# Nanobody mutations against a bacterial plasmid stabilization system protein

The nanobody covers a surface of this bacterial plasmid stabilization system protein where an N-terminal strand lies beside helices, forming a hydrophobic patch bordered by charged residues.

Target sequence: MAKVVWTGPALKDLEVIVRYIAMDSPRYAERFSKRLVQAPRVLKEYPSLGRVVPEYEMPNLRELIHGAYRIIYEIRQDTCYIEAIIHASRDLMMHYKPGQWDVTE

Starting nanobody (VHH) sequence: QVQLQESGGGLVQAGGSLRLSCTTSGFLVSLSILSWFRQAPGEEREFVGAINGLEDSTDYADSVKGRFTISRDNAKNTFYLQMNSLKTEDTAVYYCAKARDSRRIRRPESYDYWGQGTQVTVSS

Predicted structure:
């Protein structure tokens, strides 16, 4: 049983995405946000389910694809850290760099 | 801009009930980890309980388990602390707070945003 931890940057990404979608369709934004929040729960049983993020060549930096969005996570010991959520059309390396989010204590 | 404000505090007799509200703005309650803390004079802030919107779960300090319940109303962007079977040792200023991330939610240091506090006084 792995733990799933939402980092601060990922929570900010989630809120930005949901607000953007809600400008066009509040009800769709609500349904979509629930799906995005629920998608990483599978990592508790299958932490390596996501594919390795191709931009960084780091075996423990992985992603789940949900609709047009990439959910970026890093496996550290028994914990999956959700570190970013980004639309597939955007440049991941401009938005996210590994190690910017620090896990203290 | 993130804001939290508590309301609903007051004076209540032991054995009574009280419901606190935390009205929020600048973020979505449904996508957040939100907690209640309390502080008696001369004491450190003490964890009371949390609601985790990402996991649809709640967590409570042992001292309040079974007596206190946290709930939320996403439409009003508000979350609540229902306090039942109140004891004099529940007397404190109660604070609502929003977590930075989903770790160590029982620690006050994990919370970046705090309300102003509301006084709860339980008389014998």
């Amino acid at each position: 049983m792995a733990k799933v931890v939402w980092t601060g940057p990922a929570l900010k990404d989630l809120e930005v995405i949901v607000r953007y979608i809600a400008m066009d369709s509040p009800r769709y934004a609500e349904r979509f946000s629930k799906r995005l929040v629920q998608a990483p729960r599978v990592l508790k049983e299958y932490p390596s389910l996501g594919r390795v993020v191709p931009e960084y060549e780091m075996p423990n930096l992985r992603e789940l694809i949900h609709g047009a969005y990439r959910i970026i996570y890093e496996i550290r010991q028994d914990t999956c850290y959700i570190e970013a959520i980004i639309h597939a059309s955007r440049d991941l390396m401009m938005h996210y760099k590994p190690g910017q989010w620090d896990v203290t204590e | 801009q993130v804001q939290l404000q508590e309301s609903g505090g007051g004076l209540v007799q032991a054995g009574g009930s009280l419901r606190l509200s935390c009205t929020t703005s600048g973020f979505l309650v449904s996508l957040s980890i939100l907690s209640w803390f309390r502080q008696a004079p001369g004491e450190e802030r003490e964890f009371v309980g949390a609601i985790n919107g990402l996991e649809d779960s709640t967590d409570y300090a042992d001292s309040v388990k079974g007596r206190f319940t946290i709930s939320r109303d996403n439409a009003k962007n508000t979350f609540y602390l229902q306090m039942n079977s109140l004891k004099t040792e529940d007397t404190a200023v109660y604070y609502c707070a929003k977590a930075r991330d989903s770790r160590r939610i029982r620690r006050p240091e994990s919370y970046d945003y705090w309300g102003q506090g509301t006084q709860v006084t339980v008389s014998s």

All structures and changes in binding described here are computed predictions, with nothing measured at the bench. Residues are numbered sequentially along each chain, without an antibody numbering scheme.

In the starting design, CDR1 lays L28 and L31 against the target helix bearing L14, E15 and V18. From CDR2, L54 meets target W6, L11 and V37, while E55 forms a salt bridge with target K44. CDR3 follows the target strand from V5 to T7. Each round mutates the reference, meaning the best design so far, and is compared with it.

## Round 1: F27K and R103T

With F27K and R103T, the nanobody scores below the starting design, which remains the reference. F27 grazes target E15 and R19, whereas K27 makes no lasting contact. T103 keeps the arginine's contact with target V5 but not with target W101, and binder L31 loses target V18. Reduced packing may explain the decline, though neither mutation can be singled out.

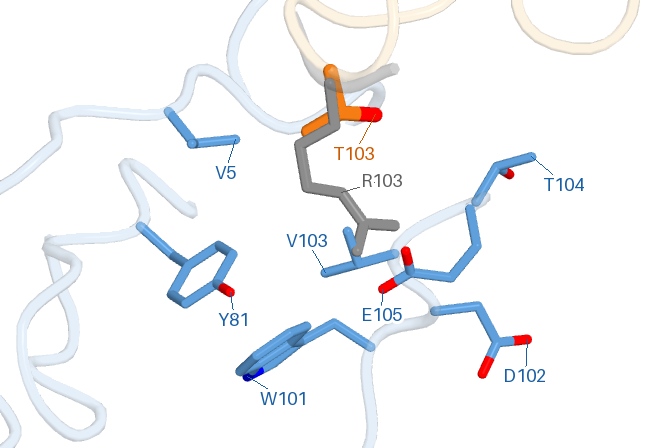
R103T near target V5, Y81 and W101, with the old side chain in gray, the new one in orange and target residues in blue. In every panel, a dashed line is a polar contact in that particular model; the discussion ignores those that don't recur across predictions.

## Round 2: I105T

I105T is predicted to be tolerated, with no real gain, and is not kept. Neither side chain engages the target steadily, which probably explains why a smaller, more polar residue makes so little difference here.

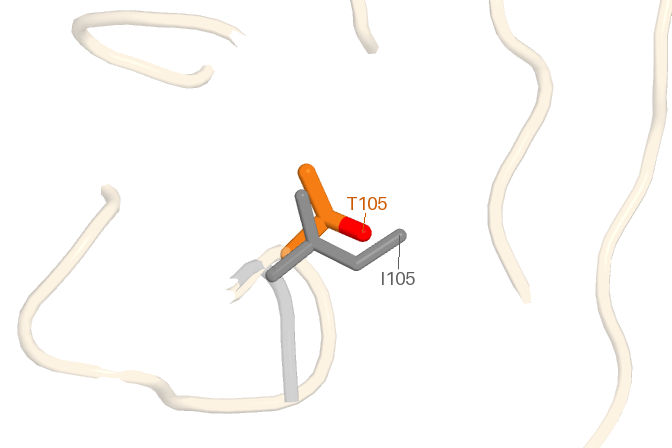
I105T on the binder, with no target residue near enough to be drawn.

## Round 3: G26Y and R104L

G26Y and R104L together are predicted to diminish binding, and both are dropped. Despite its ring, Y26 only brushes target E15 and R19, as the glycine does. Leucine cannot keep the salt bridge from binder R104 to target E105. That loss is a possible cause, apparently not offset by a new hydrogen bond from binder R103 to the backbone of target T104.

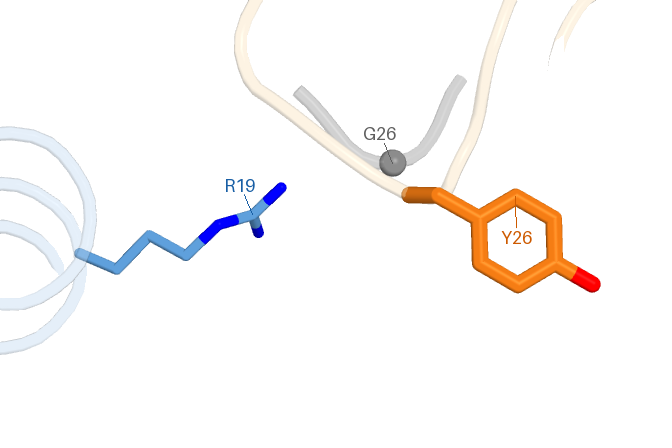
G26Y beside target R19.

## Round 4: D101Y

D101Y scores about level with the reference, which stays in place. The tyrosine preserves the contact with target T7 and also reaches target E105. Nearby, binder S102 settles against target W6, and binder R103 gains a hydrogen bond to target Y81. These extra contacts bring no clear predicted benefit.

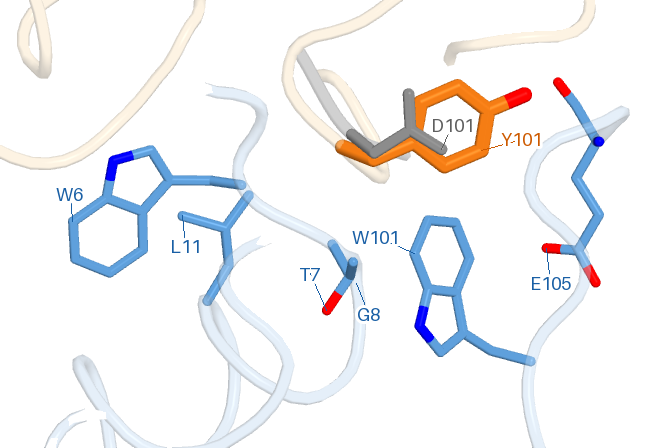
D101Y with target W6, T7, G8, L11, W101 and E105.

## Round 5: F27Q

With F27Q, the modelled interface deteriorates, so F27 stays. The glutamine lies against target E15 and hydrogen bonds to it, where the phenylalanine only skims E15 and R19. However, binder L28 loses its contact with target V18. The aromatic ring may help shape CDR1, and a new polar bond may be poor compensation for hydrophobic packing next door.

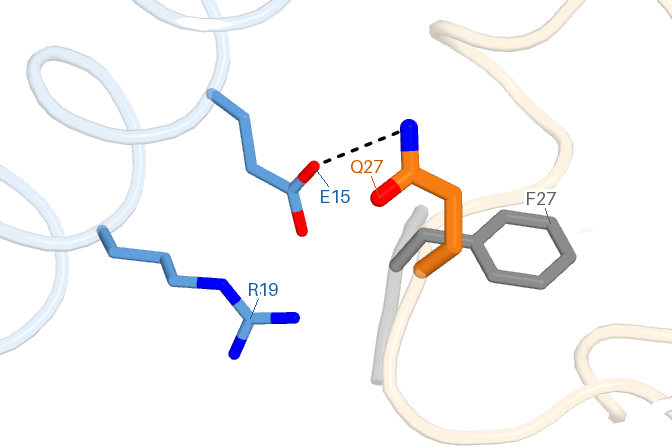
F27Q beside target E15 and R19.

## Round 6: S102I

S102I is predicted to be severely damaging and is rejected. In the reference, S102 pairs backbone to backbone with target W6, and its hydroxyl also bonds to the W6 backbone. The isoleucine variant cannot be placed reliably on the target. A likely reason is that isoleucine removes the hydroxyl and adds bulk where the chains run close together.

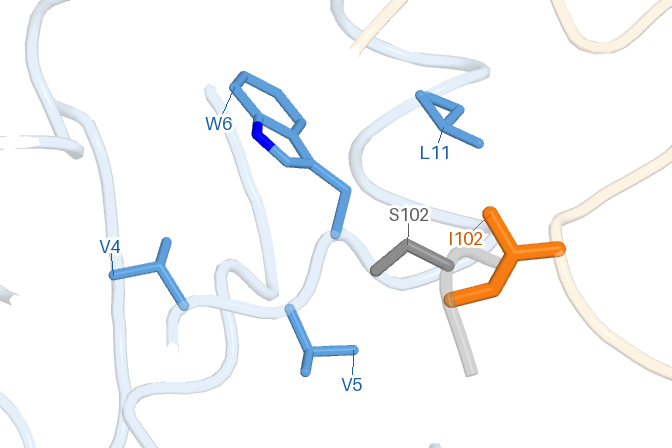
S102I with target V4, V5, W6 and L11.

## Round 7: G26R and L54F

The G26R and L54F pair comes out far behind in the prediction and is discarded. In the reference, G26 is peripheral, while L54 nestles among target W6, L11 and V37. The variant has no dependable binding geometry from which to read new contacts. Phenylalanine may be too large for the leucine's niche, but replacing a flexible glycine with arginine could also disturb CDR1.

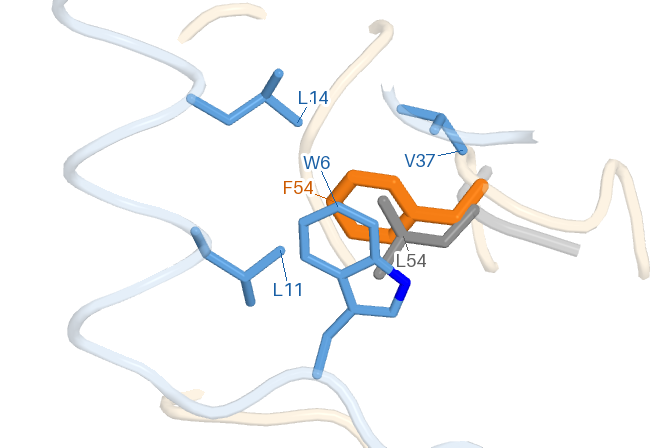
L54F with target W6, L11, L14 and V37.

## Round 8: S102R

S102R scores far below the reference and is not kept. Serine's hydrogen bonds to target W6 give way to a complex of uncertain arrangement. Arginine can donate hydrogen bonds, but its donors sit at the end of a long chain, probably too far out to serve a backbone directly alongside.

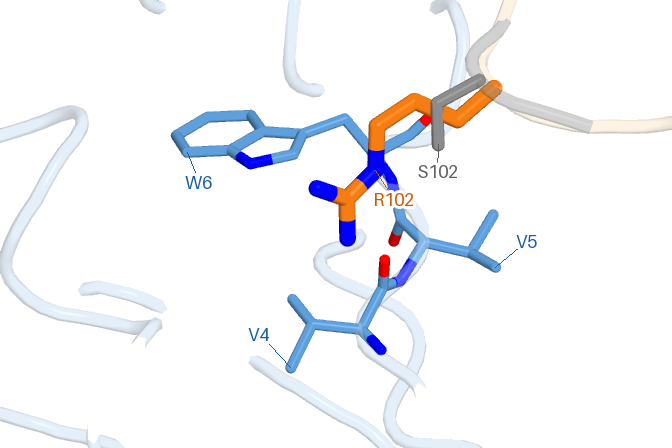
S102R, with the variant laid onto the reference's pose, beside target V4, V5 and W6.

## Round 9: S102Y

S102Y is predicted to diminish binding sharply, leaving the reference unchanged. Again, no convincing placement replaces the serine's pairing with target W6. Tyrosine has a hydroxyl, but carries it beyond a bulky ring, which suggests that the size of the side chain and the location of its polar group matter here.

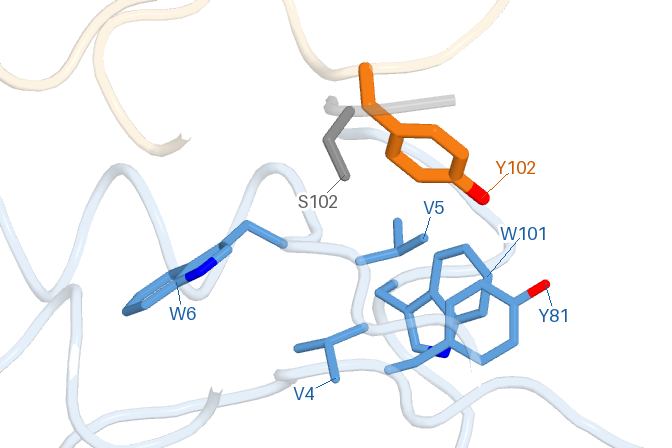
S102Y with target V4, V5, W6, Y81 and W101.

## Round 10: R103E

R103E is predicted to boost binding, and the variant becomes the reference. The glutamate still rests against target V5 but gives up target W101, while binder S102 gains close contact with target W6. The shorter, oppositely charged side chain may let CDR3 sit better along the strand, or may suit the nearby target surface electrostatically. The contacts alone do not settle this, since the same W6 contact appears in round 4 without benefit.

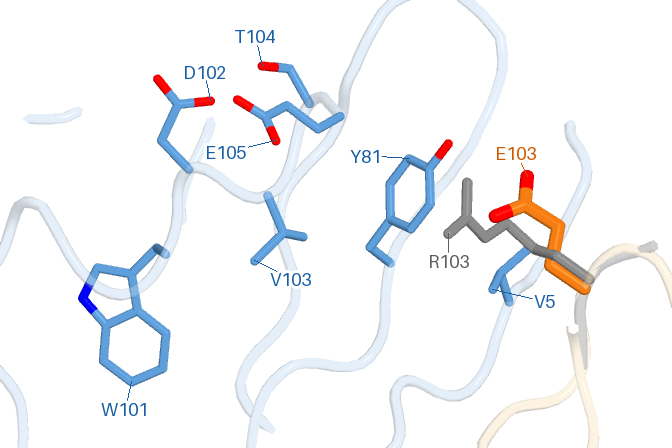
R103E with target V5, Y81 and the stretch from W101 to E105.

## Round 11: S32Y and R100K

When S32Y and R100K are introduced, the modelled interface deteriorates markedly, and the pair is set aside. Unlike S32, which has no stable contact, Y32 lies against target L11 and E15 and hydrogen bonds to E15. K100, like the arginine, only grazes target G8 and L11. Binder L31 gains contact with target E15, while binder S102 loses its packing against target W6. That loss could reflect a shift in CDR3, but the contacts do not readily explain so large a decline.

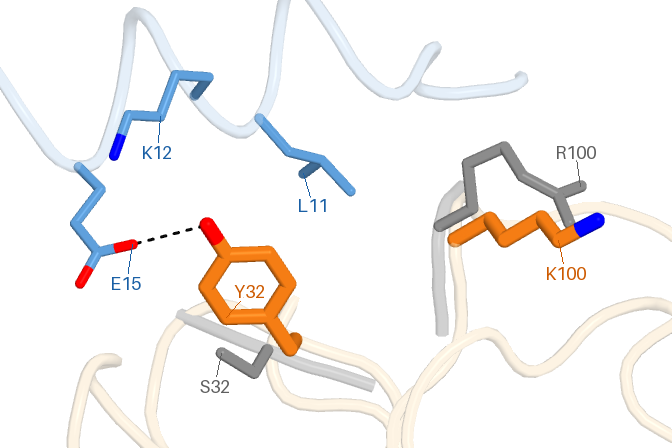
S32Y and R100K with target L11, K12 and E15.

## Round 12: D101G and S102T

D101G with S102T comes out ahead in the prediction, and both join R103E in the reference. G101 trades the aspartate's packing against target T7 for glancing contact with target W6, T7, G8 and L11. T102 retains the serine's hydrogen bonds and packing with target W6, and binder E103 now leans on target Y81. Salt bridges from binder E55 to target K44 and from binder D56 to target R41 disappear.

Threonine keeps a hydroxyl close to the backbone while adding only a methyl group, and glycine may let the loop relax against the strand. Either mutation, or both, could supply the gain.

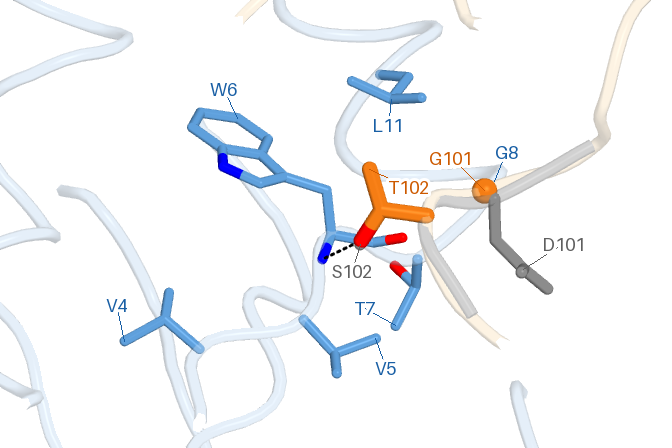
S102T and D101G with target V4 through G8 and L11.

## Round 13: L31V and R104G

Combining L31V and R104G is predicted to be highly damaging, so neither is retained. L31 contacts target L14 and V18, whereas V31 meets target L14, S33 and V37. Binder L28 loses its backbone hydrogen bond to target E15 and its packing against E15 and R19. New salt bridges, from binder E55 to target K44 and binder K98 to target E15, do not rescue the design.

R104 has no lasting target contact in this reference, and neither does G104. The pattern suggests that the shorter valine shifts CDR1 on the helix, although the glycine could also loosen CDR3.

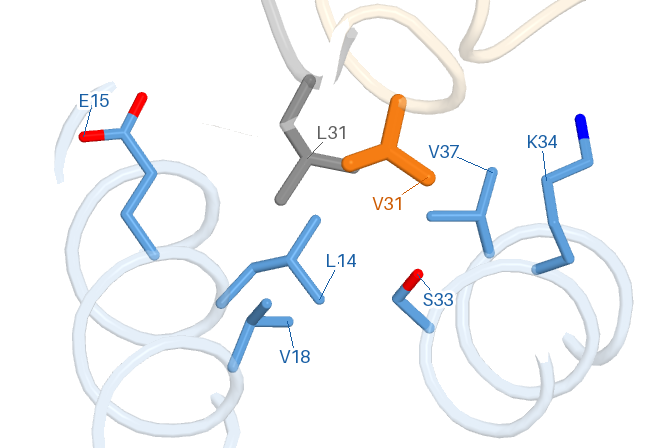
L31V with target L14, E15, V18, S33, K34 and V37.

## Round 14: F27Y and L31Y

F27Y plus L31Y scores far below the reference and is discarded. The variant's position on the target is too uncertain to assign contacts. F27 only skirts target E15 and R19, but L31 fits against target L14 and V18, where a large ring with a polar tip may be hard to accommodate. A contribution from F27Y cannot be excluded.

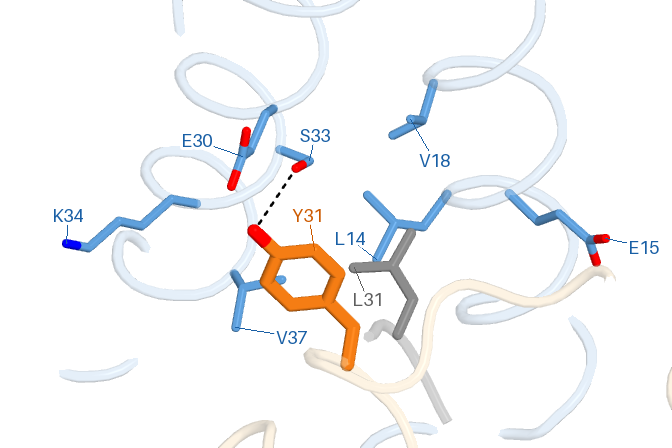
L31Y with target L14, E15, V18, E30, S33, K34 and V37.

## Round 15: S57T

S57T leaves predicted binding essentially unchanged and is not adopted. Neither serine nor threonine at this CDR2 position holds a contact with the target, so the added methyl group appears to have nothing to act on.

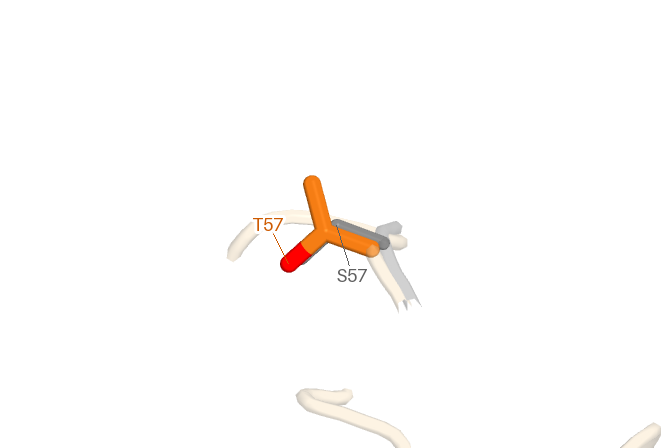
S57T on the binder, with no target residue within drawing range.

## Round 16: L54I and E103I

With L54I and E103I, the design falls far behind in the prediction, and the reference stands. I54 still touches target W6, L11 and V37, and adds a backbone hydrogen bond to target R41. I103 keeps target V5 and Y81 and reaches target W101, but cannot form the glutamate's hydrogen bond to Y81. Losing that bond and the negative charge may be costly, or isoleucine's branching may fit poorly at binder position 54. The round does not separate these possibilities.

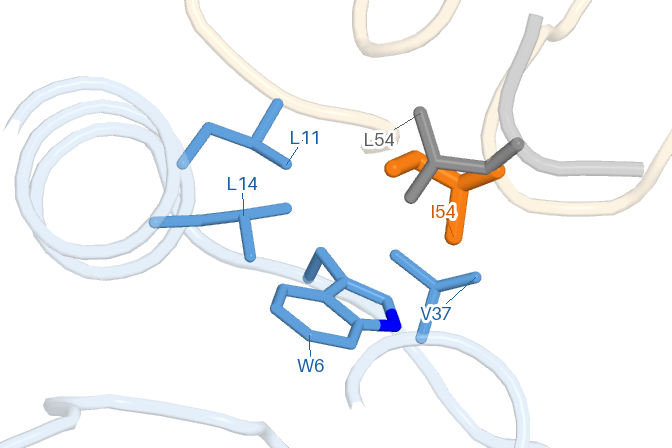
L54I with target W6, L11, L14 and V37.

## Round 17: E55Y and T102F

E55Y and T102F are predicted to diminish binding greatly, and both are rejected. In this reference, E55 forms a salt bridge with target R41 and T102 hydrogen bonds to target W6. The variant yields no trustworthy arrangement of the complex. Phenylalanine's bulk and lack of a hydroxyl fit the earlier setbacks at binder position 102, though removing the charge of E55 may add to the damage.

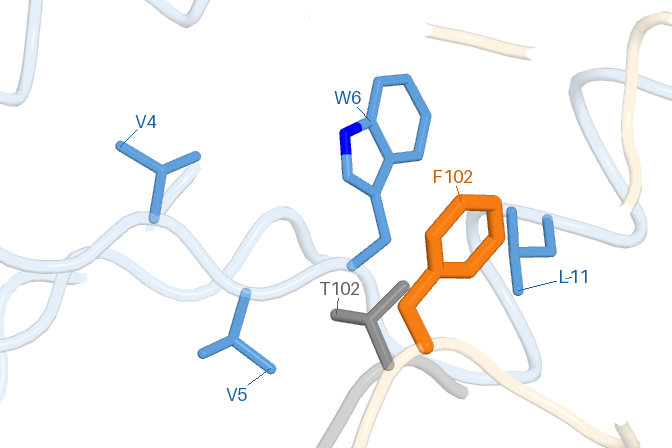
T102F with target V4, V5, W6 and L11.

## Round 18: V29I and S32Y

With V29I and S32Y, the modelled interface improves, and both enter the reference. Binder residue 29 makes no steady contact as valine or isoleucine, so any effect is probably internal to the nanobody. Y32 spans a gap that serine leaves open, resting against target L11 and E15 and hydrogen bonding to E15. Its ring and hydroxyl seem suited to this boundary between hydrophobic and acidic surface.

Y32 makes the same contacts in round 11, with the opposite outcome. The difference may lie in R100K, V29I or the intervening CDR3 mutations, so the tyrosine cannot take sole credit.

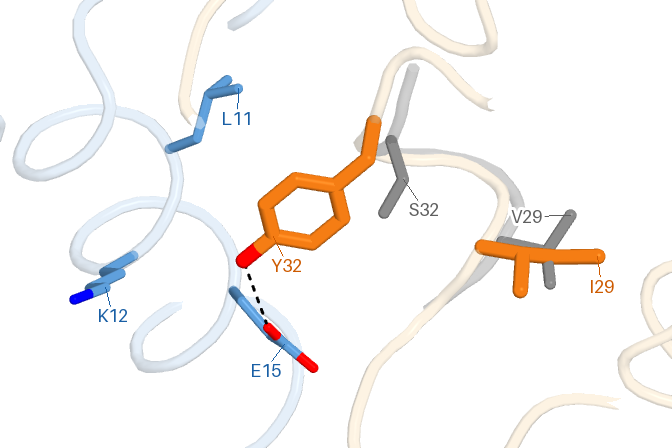
S32Y and V29I with target L11, K12 and E15.

## The design with V29I, S32Y, D101G, S102T and R103E

The best design overall combines the mutations of rounds 10, 12 and 18. It scores far above the starting nanobody, and its interface is predicted with confidence.

Final sequence: QVQLQESGGGLVQAGGSLRLSCTTSGFLISLYILSWFRQAPGEEREFVGAINGLEDSTDYADSVKGRFTISRDNAKNTFYLQMNSLKTEDTAVYYCAKARGTERIRRPESYDYWGQGTQVTVSS

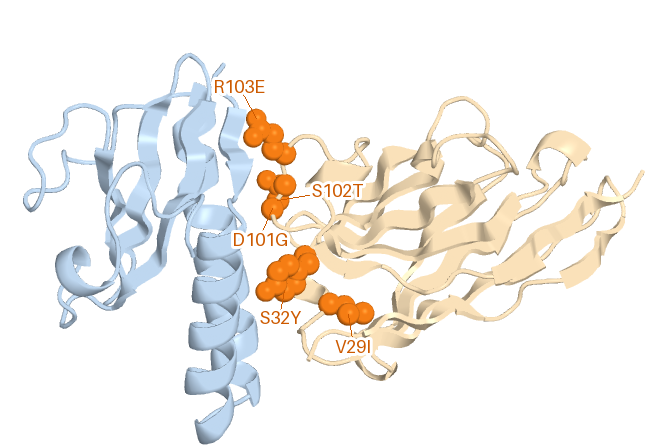
The whole final complex, with the target in pale blue, the binder in pale orange and side chains that differ from the start as orange spheres.

## What this target wants from a binder

Along the target strand, the predictions favor backbone pairing with W6, supported by a small hydroxyl-bearing side chain at binder position 102. Serine and threonine both serve, with threonine next to G101 the preferred combination. Glutamate is favored over arginine at binder position 103, the only gain traced to a single mutation. In the final model it lies against target V5 and hydrogen bonds to target Y81.

Across the helices, the predictions favor keeping the binder's leucines: L28 against target E15, V18 and R19, L31 against target L14, E15 and V18, and L54 among target W6, L11 and V37. Binder Y32 extends this patch to target L11 and E15, and is favored in the company of I29 and R100.

The clearest thing to avoid is a large side chain at binder position 102. Replacing binder F27 is also disfavored, as are the substitutions tried at L31 and L54, though those were tested only in pairs. Conservative or modest changes away from the interface do little. Extra contacts and peripheral salt bridges are unreliable guides to predicted binding, which appears to depend more on preserving the strand pairing and the hydrophobic fit.